# Side-chain changes in a nanobody against a Balneolaceae response regulator

The target was a response regulator from Balneolaceae, or possibly one domain of it.

Target sequence: MSAQAKKILLVEDEEMTARLIIYRLKSLGYEAFHSKDGVNGLKKIRELQPDLVVLDVMLPGKSGFEILQELQEDDFIDERSIKVIMLSNKKRVEDVSRGFNLGAMEYVPKPFKMDEFLLRLNRVLNQ

Starting nanobody, numbered sequentially along the chain: EVQLVESGGGLVQAGGSLRLSCVASGITVEDNFLAWYRQPPGNERDWVATIGGDYLDYADSVKGRFTVSRDNAKNTLYLQMNSLEPEDTATYYCWDWDNEIWGQGTLVTVSS

Predicted starting complex, target first:
């Protein structure tokens, strides 16, 4: 990795999923951070300005779509080149399209295989 | 084709110990991320512990009291539960990450 490791924020309320993803990200040399609800997740996106956000759709407080919508209103994501991967059990074309229209670079359906997820994440980071 | 079969549940007094087993078929316990969950009466399933590769983690409520292990030769996942408390009363389930397959569960009742 570079002299400063890439910063990745995970916004995910399911404890097992969150702990496993954070473990795997740290083992790959990323600086990994976690929020378990949408309100604190949005706050941490603004404060940390991570290189990449993994954002679950179904969250307490604010949904992943609501977070992205707020960030898109003032171009926060685009102005800072923050990369976004949505993580979701919502598989309908309209839900997937909504994620991409709100600025997501990748949409990973649940359930997912961890190794496949990490490959997609690495691809997004190295674009 | 993936099956998980839990066993070893029962009635135990507070402070006691119990070991649960989860026998897997269609996958190997060595190569997969497997978890224990529990469902207390009238509540949703709660995560207990996960093992996979060299990864091992526990929910805060069970750290220091519960231990997960594998026997690769028997293709079996274990949950050793010590210092049991009445709030540990639940149906315990084994779960496979990649296939999202649950076992049928084994009931643990901890009496005061």

All structures and effects on binding described here were computed, and none was measured.

## 1. F33→W

The predicted effect of F33→W, in the nanobody's CDR1, was negative. The change enlarged an aromatic side chain, but neither the starting design nor the mutant could be placed reliably on the target, so no contact explained the result. The starting design remained the current lead.

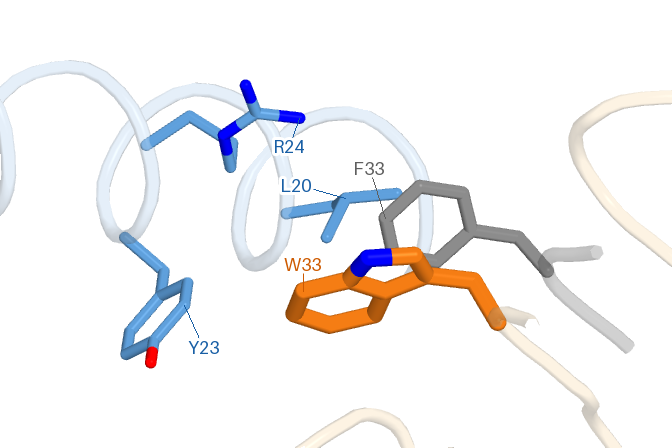
F33→W near target L20, Y23 and R24, with the old side chain in gray, the new one in orange and target residues in blue. These views use one predicted model apiece and draw its polar contacts as dashes; only those that persist from model to model count as bonds in the text.

## 2. Y55→L

Y55→L, in CDR2, was disfavored by the calculation. Leucine kept a hydrophobic side chain while giving up the ring and hydroxyl. With the binding mode uncertain both before and after, the loss could not be traced to either feature. Tyrosine stayed.

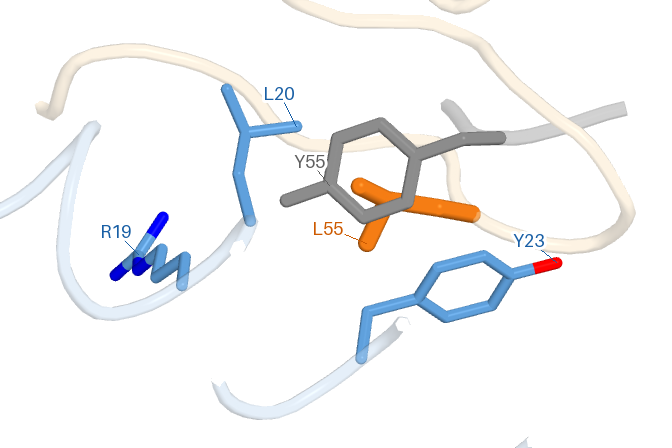
Y55→L beside target R19, L20 and Y23.

## 3. A35→V

With A35→V in CDR1, the modelled interface improved. The nanobody now took up a defined position on the target, although V35 itself made no consistent contact with it. The benefit may have been indirect, perhaps through the branched side chain adjusting its neighbors. This mutant became the current lead.

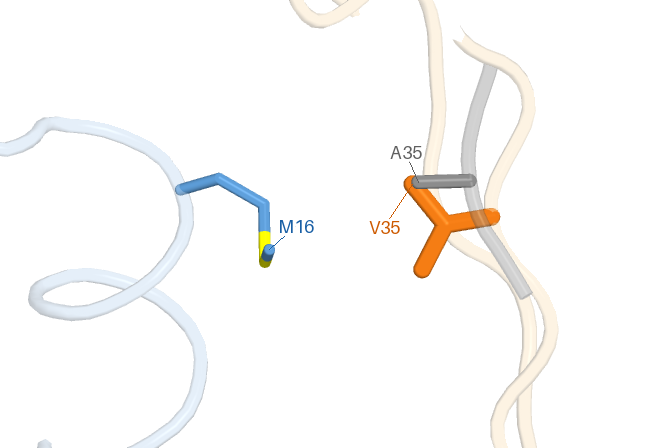
A35→V shown with target M16.

## 4. W97→N

Computed binding went down with W97→N in CDR3. The tryptophan had lain against target M16, T17, L20, F112 and M114, a largely hydrophobic patch, and the mutant had no dependable binding mode. A small polar amide was probably unable to cover the surface that the indole had buried. The change was dropped.

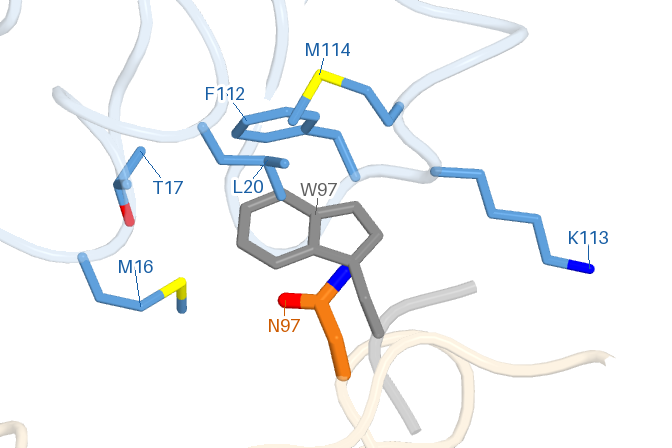
W97→N among target M16, T17, L20, F112, K113 and M114.

## 5. D57→R

D57→R, in CDR2, was predicted to be strongly deleterious. The aspartate had rested against target R19 and formed a salt bridge with it, whereas the mutant could not be positioned with confidence. Reversing the charge presumably replaced attraction with repulsion, and D57 was retained.

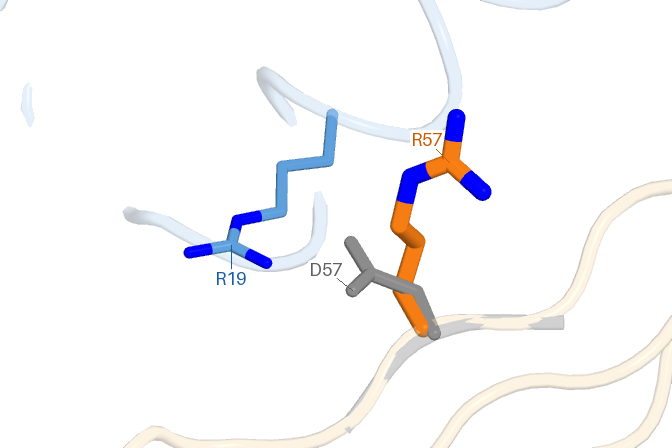
D57→R near target R19, with the mutant laid onto the earlier design's pose.

## 6. Y58→F

The CDR2 change Y58→F was predicted to be essentially neutral. Tyrosine had only grazed target R19, and phenylalanine formed a hydrogen bond to that residue through its own backbone. Such a bond needs no particular side chain, and the missing hydroxyl seemed to matter little. The current lead kept Y58.

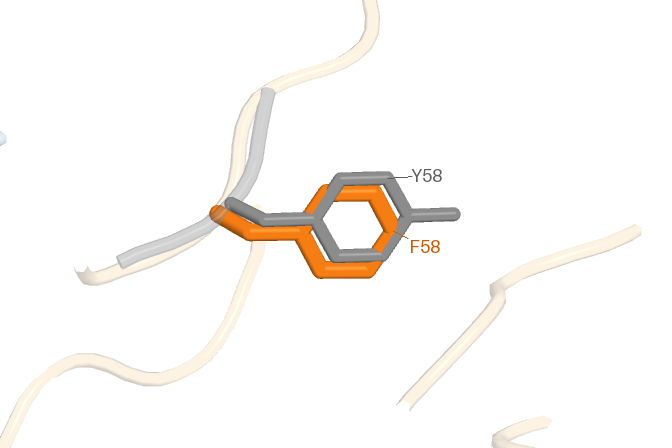
Y58→F, with no target residue close enough to be drawn.

## 7. T50→S

The modelled interface deteriorated with T50→S in CDR2. Threonine had made only marginal contact with target M16, yet without its methyl group the placement of the nanobody became uncertain. The methyl may have supported local packing, though so light a contact did not fully explain the loss. Threonine stayed.

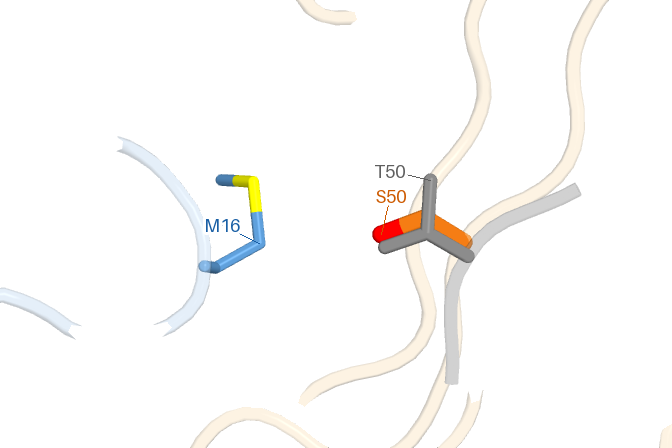
T50→S next to target M16.

## 8. D98→G

D98→G, in CDR3, was heavily disfavored by the calculation. The backbone of D98 had hydrogen-bonded to target K113, while its carboxylate lay near the like charge of target D115. Glycine removed that possible repulsion, but no reliable complex emerged. Added loop flexibility, or the loss of an acid near K113, may have outweighed any relief. The mutant was set aside.

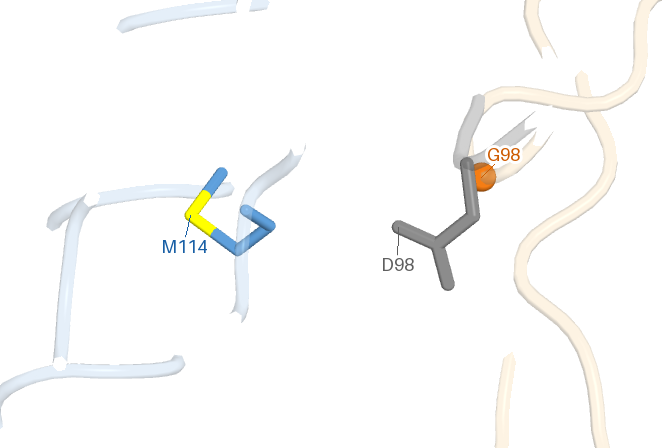
D98→G near target M114, with the mutant laid onto the earlier design's pose.

## 9. E100→Q

E100→Q, in CDR3, left computed binding about the same. Glutamate and glutamine both sat against target P111, suggesting that this contact did not depend on a negative charge. The current lead continued with E100.

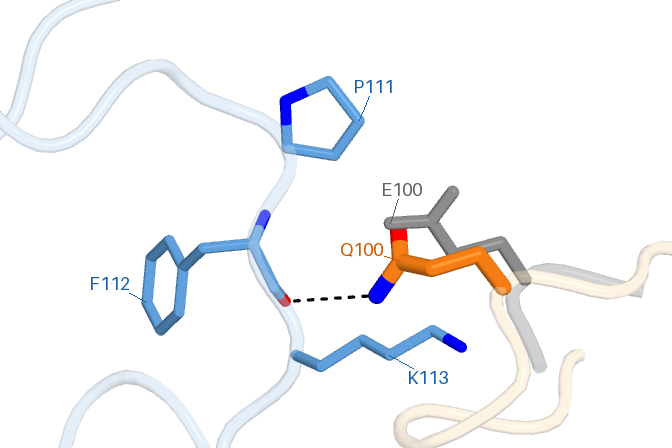
E100→Q beside target P111, F112 and K113.

## 10. F33→Y

The predicted effect of F33→Y in CDR1 was positive. Phenylalanine had contacted target L20 and R24, and tyrosine kept only the contact with L20, so the contacts did not account for the gain. Unlike the tryptophan tried earlier, tyrosine preserved the ring size while adding a hydroxyl, which may have suited a site between a leucine and an arginine. The current lead now carried Y33 and V35.

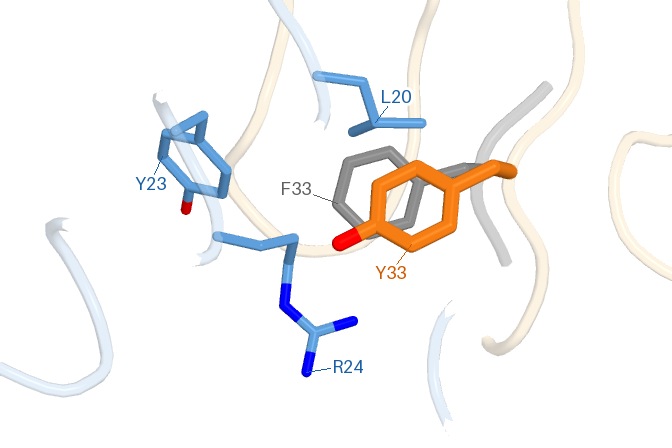
F33→Y facing target L20, Y23 and R24.

## 11. Y55→W

Computed binding fell sharply with Y55→W in CDR2. The tyrosine had nestled against target L20 and Y23, and the mutant lost any well-defined placement. Since leucine had also been disfavored here, hydrophobicity alone appeared insufficient, and the indole may have been too bulky. Y55 was kept.

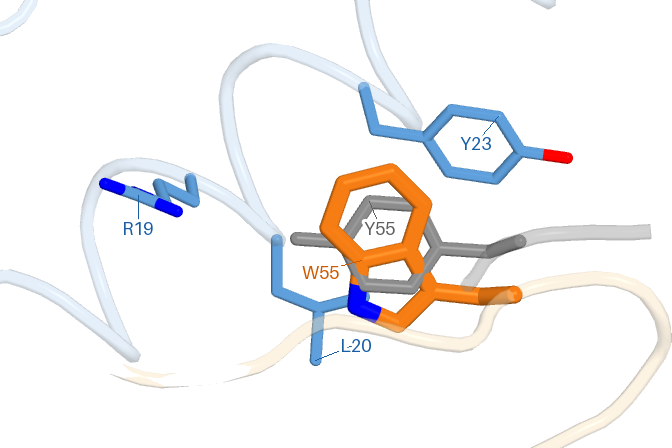
Y55→W alongside target R19, L20 and Y23.

## 12. W97→G

W97→G, in CDR3, had a strongly negative predicted effect. In the current lead, tryptophan covered target M16, T17, L20, F112 and M114 and hydrogen-bonded to the backbone of F112. Glycine offered no side chain for either role, and the binding mode became uncertain. Together with the asparagine mutant, this suggested a need for a large hydrophobic surface. W97 stayed.

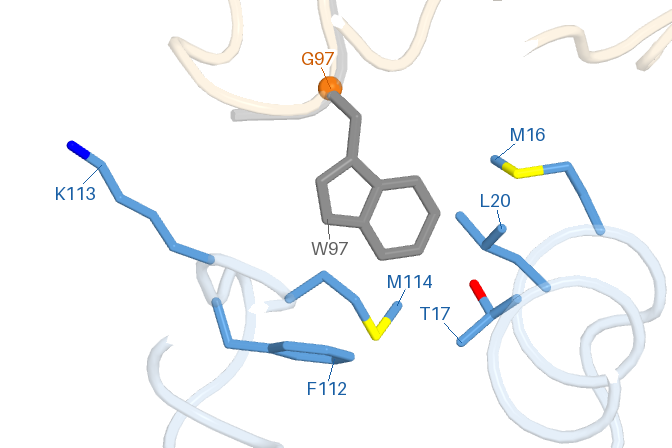
W97→G among target M16, T17, L20, F112, K113 and M114, with the mutant laid onto the earlier design's pose.

## 13. V35→A

V35→A, which restored the starting residue in CDR1, was favored by the calculation. Valine had lacked a steady target contact, whereas alanine sat against target M16. Nanobody T50 also settled against M16, and nanobody Y37 and W97 gained hydrogen bonds to target E14 and T17, respectively. Hydrogen bonds from nanobody D54 to target Y23 and from the Y58 backbone to target R19 disappeared, as did a like-charge approach between nanobody D60 and target E15.

The smaller side chain may have allowed a closer fit around M16. Valine had helped alongside F33, however, and alanine was preferred alongside Y33, so the choice apparently depended on this neighbor. The mutant, differing from the start only by Y33, became the current lead.

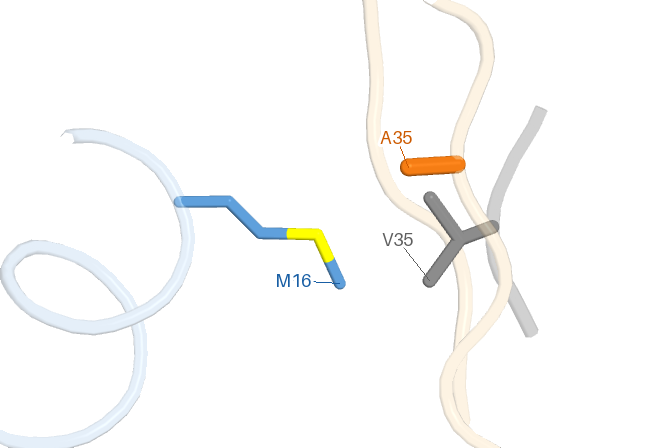
V35→A shown with target M16.

## 14. D57→W

The modelled interface deteriorated severely with D57→W in CDR2. The salt bridge to target R19 was no longer possible, and the nanobody had no trustworthy placement. An indole can stack against arginine, but it did not substitute for the carboxylate here. Both replacements at this position pointed to the value of the acid, although both also added bulk. Aspartate was retained.

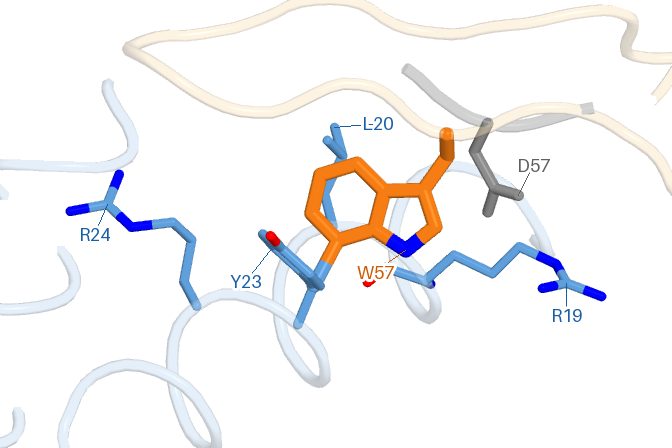
D57→W near target R19, L20, Y23 and R24.

## 15. Y55→N

For Y55→N in CDR2, the predicted effect was markedly negative. Tyrosine had again been lying against target L20 and Y23, while the asparagine mutant gave no dependable complex. The short amide probably could not replace the ring's packing surface. With leucine and tryptophan also disfavored, the site seemed selective for the size and shape of tyrosine, which stayed.

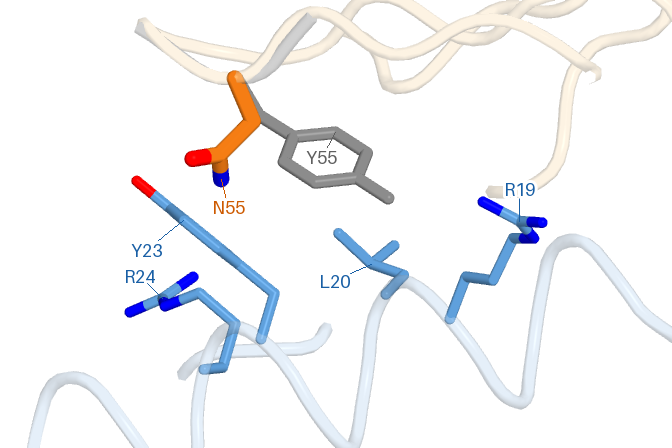
Y55→N near target R19, L20, Y23 and R24, with the mutant laid onto the earlier design's pose.

## 16. E100→D

E100→D, in CDR3, was predicted to be beneficial. The contact with target P111 persisted, and nanobody W95 gained a contact with target E14. Because removing the charge had earlier made little difference, the shorter side chain was the likelier cause, perhaps by letting the loop settle closer. The change was kept.

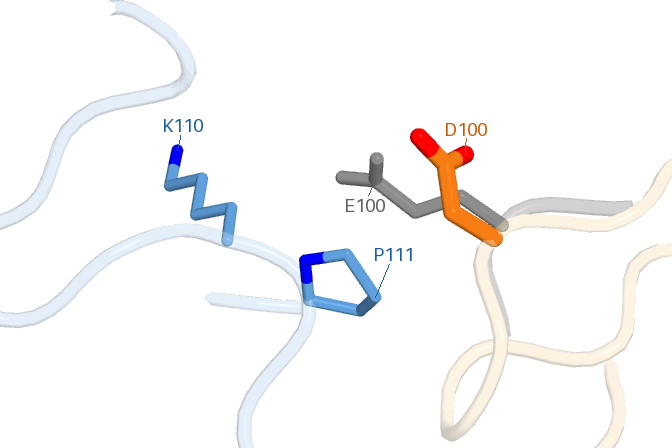
E100→D beside target K110 and P111.

## What the target favors

The best design overall was mutant 16, which differed from the start by F33→Y and E100→D. Its computed binding was far better than that of the starting nanobody, and its interface was predicted with confidence.

Final sequence: EVQLVESGGGLVQAGGSLRLSCVASGITVEDNYLAWYRQPPGNERDWVATIGGDYLDYADSVKGRFTVSRDNAKNTLYLQMNSLEPEDTATYYCWDWDNDIWGQGTLVTVSS

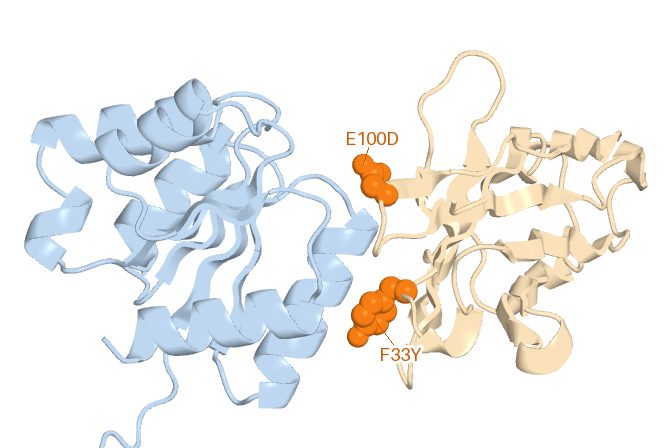
The final complex, with the target in pale blue, the nanobody in pale orange and the side chains that differ from the start as orange spheres.

The predictions favored aromatic coverage of the hydrophobic surface around target M16 and L20. Nanobody W97 spanned both residues, reached F112 and M114, and hydrogen-bonded to T17. Nanobody Y55 lay against target L20 and Y23, while Y33 contacted L20 and, in the final model, hydrogen-bonded to R24. Target M16 was further enclosed by nanobody A35, T50, Y37, W47 and W95. The last three were never varied, so their importance was suggested by contacts alone.

Around this core, the calculations favored aspartate at nanobody positions 57 and 98, which formed salt bridges with target R19 and K113 in the final model. They also preferred the short aspartate at position 100, against target P111, and alanine at 35 once Y33 was present. Position 58 tolerated the loss of its hydroxyl.

The changes to avoid, according to the predictions, were small residues at 97, a basic or bulky residue in place of D57, glycine at 98 and serine at 50. Extra aromatic bulk was no general remedy: tryptophan was disfavored at 33 and 55, and tyrosine was the best residue tried at both.